# Mutating a minibinder against a host attachment protein

The target was a host attachment protein from Alphaproteobacteria, or possibly one domain of it, and the starting design was a 74-residue minibinder. All structures and binding outcomes here were computed, not measured.

Target sequence: MHKKLVIVADGSRAQLLSAKGRKLHTVLHEMENKDLGTHDTQLRKEGRTGGGHFYDPHSSTKCLEKECFAKDLSQEIKMRLLKGAFESIILVASPQMLGMLRKQLNSHITVDRSLCLEATHMNIEQLEDRIFD

Starting design: SMALTLTLREVKDVSQLLLKYMAEEYSEEFVERNRKINEKQYDEMMKKYGSPDKSVTVRLVEDKNGLYFPLFPN

Here is the predicted structure of the unmutated complex.
């Protein structure tokens, strides 16, 4: 029985699941993009005239929020492939996230299937129907 | 487990994440021993290859000595 690692992701959240055969068995991990970045542009405002610390370590080393999230997710995928007994992966992701994940993953990882689909809101039964037809 | 081709930077990042999860299953002493092994192996890989962007093929080893990345000649 060959296990597969299933990734369901968009720019805001991701799930990693185990699968065998045509069934999703376990949600192994869930991730959220904590830094949506909407307020980071306010850190560039000058205008603190008499108070406050100007130094903000985020303003010069800030990662783009979706690229950082994709990098974090790819690290999680790699760790689970190295530790677990998975033979391959299935990717289910939005177009942008799928592109970023493909860039982070190397050609030695067997990708059984890639679905360009925003499915982070789907339940297990819906996911099974879309992944396993 | 499978073998993956990772940059040395990626090996470091994944090792740190692995240690975080090991702390949930293993004693603090076991985790600390593995952290030191991984740090030493990373330092040796950096001396050998000279760049964190160099790619190596790694596999996670689990035995009586711990859970670690053995050194690879690539």

The binder sat against the target helix that includes Gln75 through Lys83. From the binder's first helix, Val14, Leu17, Leu18 and Tyr21 surrounded target Met79. Binder Glu10 formed a salt bridge with target Lys78, and binder Tyr21 hydrogen-bonded to target His29 and Glu76.

In the binder's strands, Leu4 and Leu6 lay against target Lys78, while Leu4, Leu60 and Phe69 covered target Leu82. Backbone hydrogen bonds joined binder Ser1, Met2 and Thr5 to target Gly84, Leu81 and Asn106, respectively.

Each trial was built on and compared with the best design so far, called the reference.

## Trial 1: Thr5Ile and Ser55Lys

Thr5Ile with Ser55Lys was predicted to improve binding. Binder position 5 traded its backbone hydrogen bond to target Asn106 for packing against target His108, and binder Leu4 left target Leu81. Binder position 55 had no lasting contact in either form. Isoleucine suits strands and offers a nonpolar surface to a histidine ring, a plausible benefit, although neither mutation was tested alone. Both were carried forward.

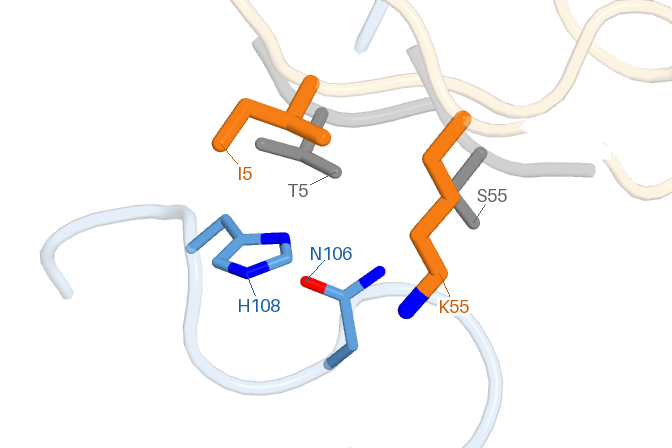
Thr5Ile and Ser55Lys with target Asn106 and His108, with old side chains in gray, new ones in orange and target residues in blue. Each close-up shows one of several predicted models, with close polar atoms joined by dashes; the discussion ignores those that don't recur across predictions.

## Trial 2: Asp13Leu and Val14Asp

With Asp13Leu and Val14Asp, predicted binding was far weaker. In the reference, binder Asp13 hydrogen-bonded to target Gln75 and binder Val14 touched target Met79. The variant could not be placed reliably, so the cost of burying a carboxylate beside methionine was only a likely explanation.

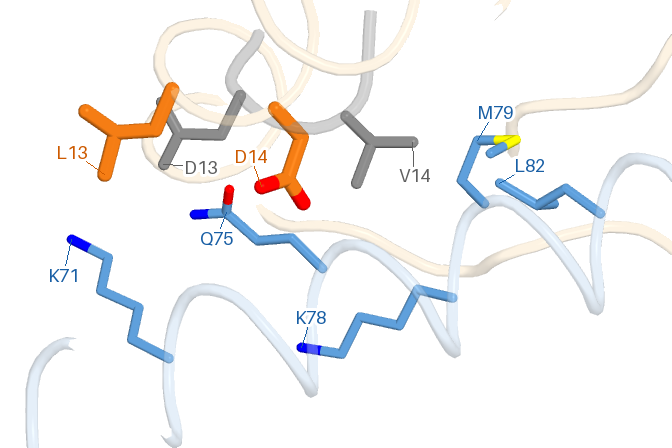
Asp13Leu and Val14Asp laid onto the earlier pose, with target Gln75, Lys78 and Met79.

## Trial 3: Leu4Val and Leu6Phe

Leu4Val and Leu6Phe were predicted to be strongly deleterious together. Both binder leucines had rested on target Lys78, with Leu4 also reaching target Leu82. No dependable binding mode emerged. Shortening one side chain while enlarging its neighbor may have spoiled the strand's fit.

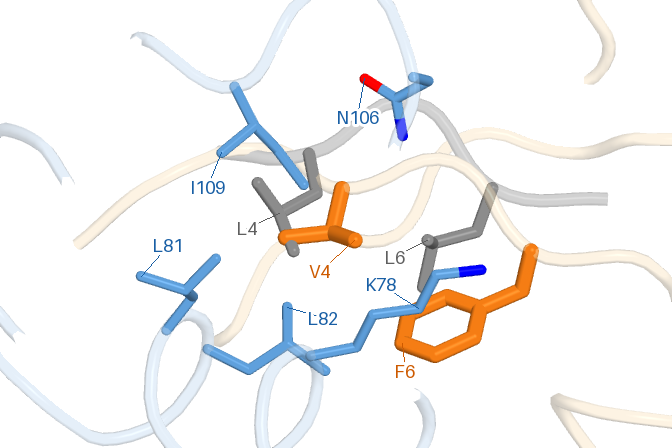
Leu4Val and Leu6Phe with target Lys78, Leu82 and Ile109.

## Trial 4: Leu4Ala and Leu6Tyr

Pairing Leu4Ala with Leu6Tyr was predicted to impair binding severely. The binder's placement was again uncertain. Alanine probably could not fill leucine's space beside target Lys78 and Leu82, and a rigid tyrosine ring may have fitted poorly next to it.

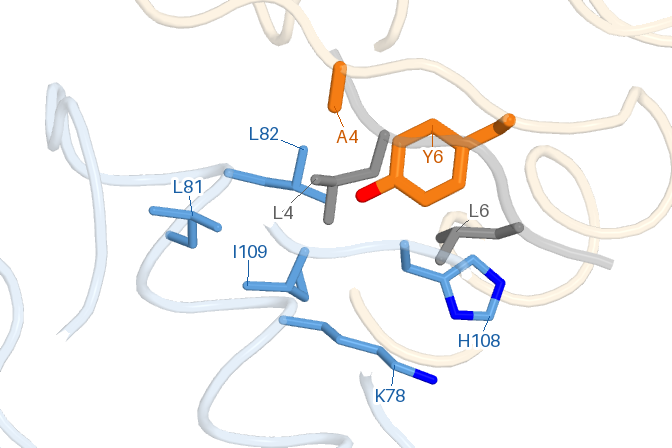
Leu4Ala and Leu6Tyr with target Lys78, Leu81 and Leu82.

## Trial 5: Leu6Arg and Glu10Asp

Leu6Arg and Glu10Asp made predicted binding much weaker. The original residues had engaged target Lys78 through packing and a salt bridge, and the variant gave no trustworthy arrangement. Arginine might repel that lysine, while aspartate keeps the complementary charge but has less reach.

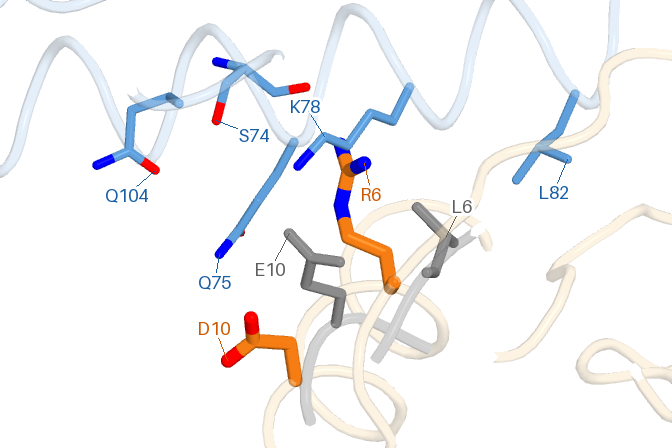
Leu6Arg and Glu10Asp laid onto the earlier pose, with target Gln75, Lys78 and Leu82.

## Trial 6: Val14Leu and Leu17Ile

Val14Leu with Leu17Ile was predicted to be deleterious. Binder Leu14 kept target Met79 and added target Gln75 and Lys78, but binder Ile17 lost target Glu76. Binder Tyr21 also lost its hydrogen bond to target His29 and its packing against target Glu76. Losses farther along the helix may have outweighed the local gain.

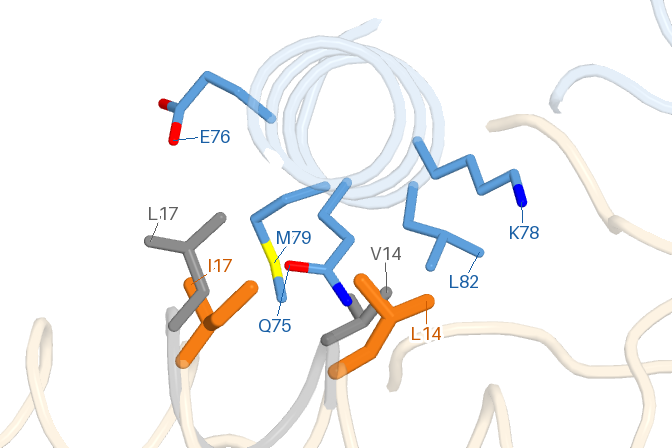
Val14Leu and Leu17Ile with target Gln75, Glu76, Lys78 and Met79.

## Trial 7: Val14Ile and Asn34Gln

With Val14Ile and Asn34Gln, predicted binding was stronger. Binder Ile14 reached target Lys78 and Leu82 as well as Met79, whereas position 34, in the binder's second helix, made no persistent contact before or after. Isoleucine adds a carbon while keeping valine's branching, which may have filled space without disturbing its neighbors. The pair, never tested separately, entered the reference.

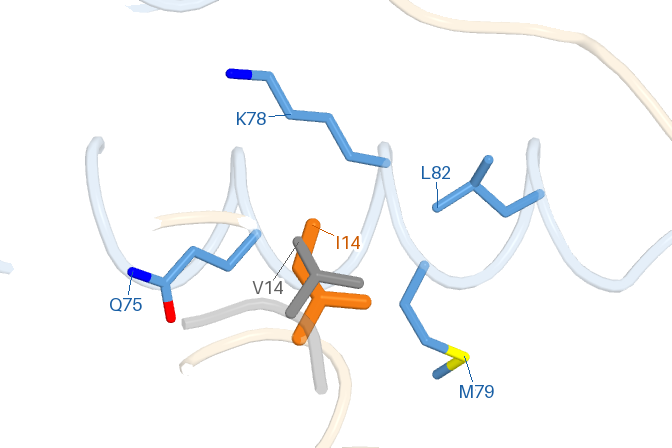
Val14Ile with target Lys78, Met79 and Leu82.

## Trial 8: Ser1Glu and Ile5Phe

Ser1Glu plus Ile5Phe was predicted to impair binding greatly. Binder position 1 let go of target Leu82 and Gly84, and binder Phe5 kept target His108 but lost the bond to target Asn106. The backbone bond from binder Met2 to target Leu81 also disappeared, suggesting that the whole N-terminal segment had loosened.

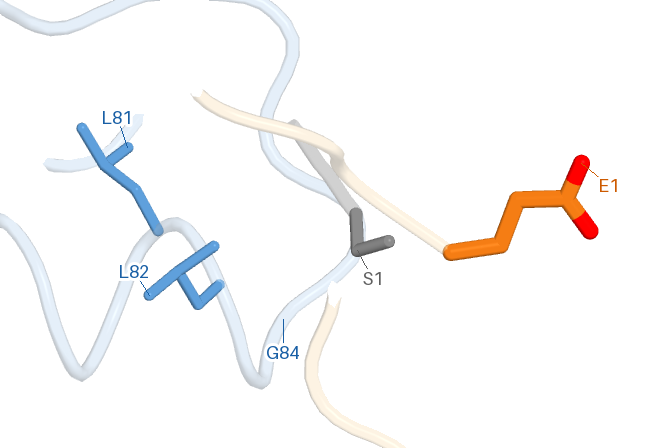
Ser1Glu with target Leu81, Leu82 and Gly84.

## Trial 9: Ile5Lys and Leu18Phe

Ile5Lys and Leu18Phe weakened predicted binding. Binder Lys5 retained the backbone bond to target Asn106, which Ile5 made in this reference, but no longer lay against target His108. Binder Phe18 held target Met79 and lost target Lys83. Either loss of packing could have mattered.

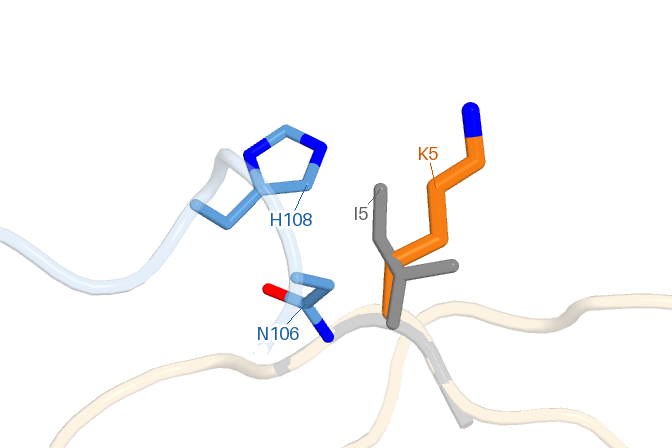
Ile5Lys with target Asn106 and His108.

## Trial 10: Leu18Phe and Leu60Ile

The combination of Leu18Phe and Leu60Ile was predicted to be deleterious. This time binder Phe18 touched both target Met79 and Lys83, while binder Ile60 kept target Leu82 but gave up Lys83. The bulkier ring or the altered branching may have fitted this end of the target helix less well.

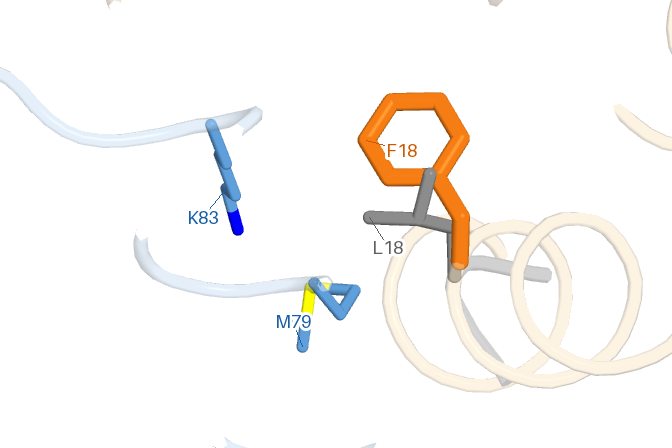
Leu18Phe with target Met79 and Lys83.

## Trial 11: Ile5His and Leu60Val

Ile5His with Leu60Val was predicted to impair binding. Binder His5 only grazed target His108 and lost the bond to target Asn106. The shorter binder Val60 reached target Leu82 but not Lys83. Both mutations removed aliphatic surface, a possible reason for the decline.

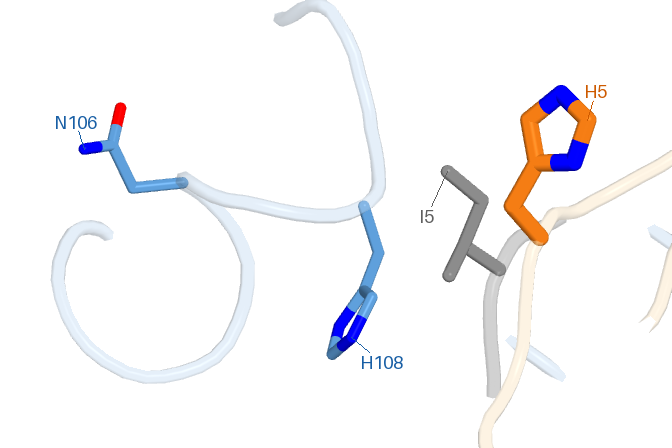
Ile5His with target Asn106 and His108.

## Trial 12: Ile5Leu and Leu18Phe

After Ile5Leu and Leu18Phe, predicted binding was weaker. Both positions kept their target partners, so the contacts did not explain the result. Leu18Phe had now fared poorly in three different pairings, which cast suspicion on it without isolating its effect.

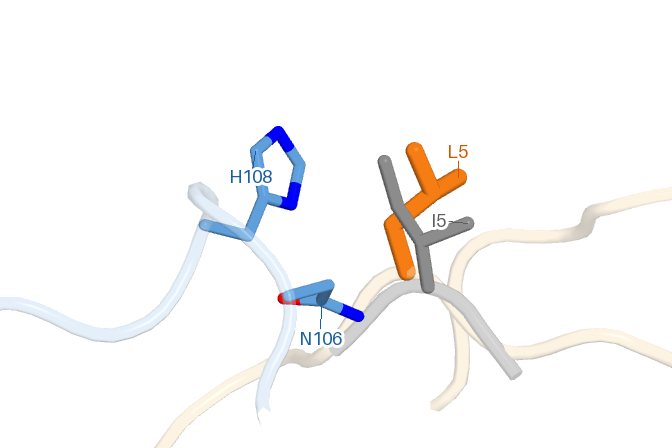
Ile5Leu with target Asn106 and His108.

## Trial 13: Leu60Met and Phe69Tyr

Leu60Met with Phe69Tyr was predicted to be roughly neutral. Binder Met60 lost target Lys83, and binder Tyr69 withdrew from target Leu82. New packing of binder Met2, Leu17 and Tyr68 against target Ile109, Gln75 and Lys83, respectively, may have compensated. The reference was unchanged.

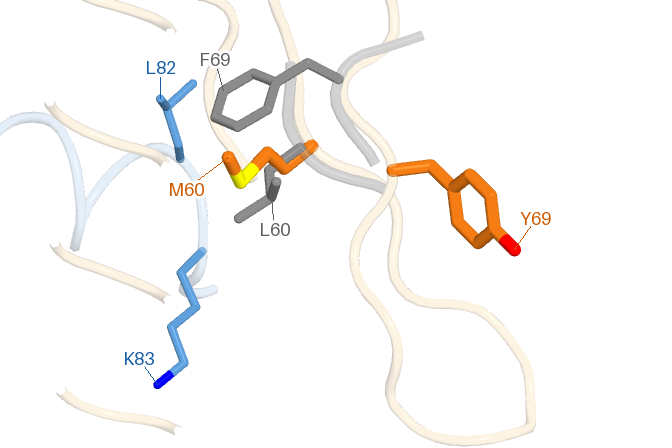
Leu60Met and Phe69Tyr with target Leu82 and Lys83.

## Trial 14: Ile5Ser and Glu10Gln

Ile5Ser and Glu10Gln left predicted binding far weaker. Binder Ser5 preserved the old contacts and added a backbone hydrogen bond to target His108, but binder Gln10 merely brushed target Lys78. Glutamine has glutamate's length without its charge, so the missing salt bridge seemed the likelier cause.

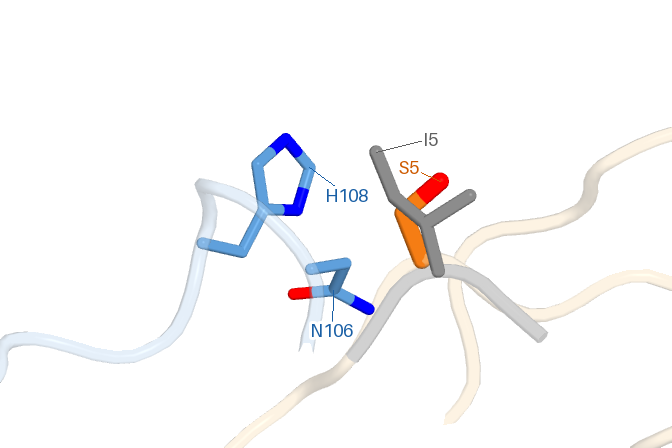
Ile5Ser with target Asn106 and His108.

## Trial 15: Leu4Met and Tyr21Lys

Leu4Met together with Tyr21Lys was predicted to be deleterious. Binder Met4 kept leucine's partners. Binder Lys21 gained a salt bridge to target Glu76, but lost packing against target His29 and Glu76 and came close to target Arg80. Like-charge repulsion and the missing ring may have outweighed the new ion pair.

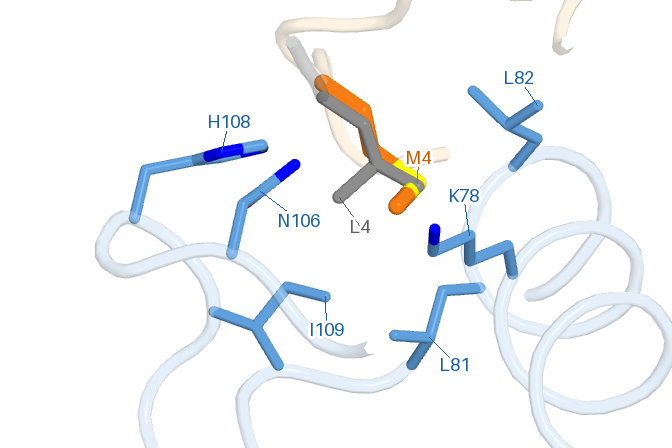
Leu4Met with target Lys78, Leu82 and Ile109.

## Trial 16: Tyr21His and Glu24Lys

Tyr21His together with Glu24Lys was predicted to be beneficial. Binder His21 preserved the packing against target His29, Glu76 and Met79 and the hydrogen bond to Glu76, though not the one to His29. Binder Lys24 lightly touched target His29, where glutamate had made no stable contact. Binder Tyr68 replaced Leu60 against target Lys83, and binder Leu17 gained target Gln75.

A compact polar ring may have fitted better, or the charge reversal may have helped; the contacts did not settle which. Both mutations were carried forward.

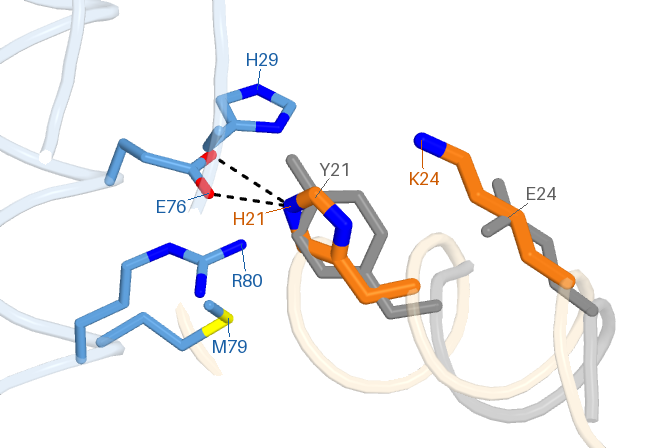
Tyr21His and Glu24Lys with target His29, Glu76, Met79 and Arg80.

## Trial 17: Leu6Met and Leu17Phe

Leu6Met and Leu17Phe were predicted to impair binding sharply. Both positions retained their partners, but binder His21 lost packing against target Glu76. Binder Leu18 and Tyr68 left target Lys83 as binder Leu60 returned to it. The larger ring may have shifted the binder helix, though these changes hardly explained so large a drop.

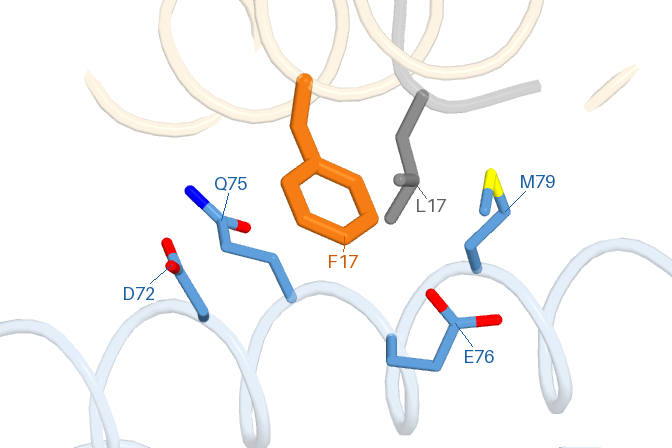
Leu17Phe with target Gln75, Glu76 and Met79.

## The final design

The best design came from trial 16 and carried Thr5Ile, Val14Ile, Tyr21His, Glu24Lys, Asn34Gln and Ser55Lys. Its predicted binding was far stronger than that of the starting design, and its interface was modelled with confidence.

Final design: SMALILTLREVKDISQLLLKHMAKEYSEEFVERQRKINEKQYDEMMKKYGSPDKKVTVRLVEDKNGLYFPLFPN

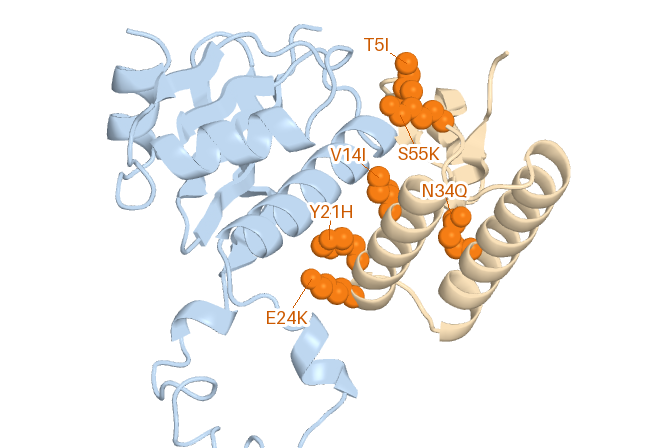
The final complex, with the target in pale blue, the binder in pale orange and side chains that differ from the start as orange spheres.

## What this target wants from a binder

Because mutations came in pairs, preferences at single positions remained inferences. The predictions favored aliphatic side chains around target Met79, Leu82 and the hydrocarbon stems of Lys78 and Lys83: leucine at binder positions 4, 6, 17, 18 and 60, and isoleucine at 14. Methionine at binder position 60 was tolerated alongside tyrosine at 69.

Around that core, they favored binder Glu10 to pair with target Lys78, binder Ile5 against target His108, and a hydrogen-bonding ring such as binder His21 beside target His29 and Glu76. They also favored keeping the binder's N-terminal backbone bonded to target Leu81 and Gly84.

The predictions argued against designs with aromatic rings at binder positions 6, 17 or 18, a smaller side chain at 4, or a shortened or uncharged one at 10. Designs that introduced an acid at binder position 1 or 14, or lysine or arginine at 5, 6 or 21, were also disfavored.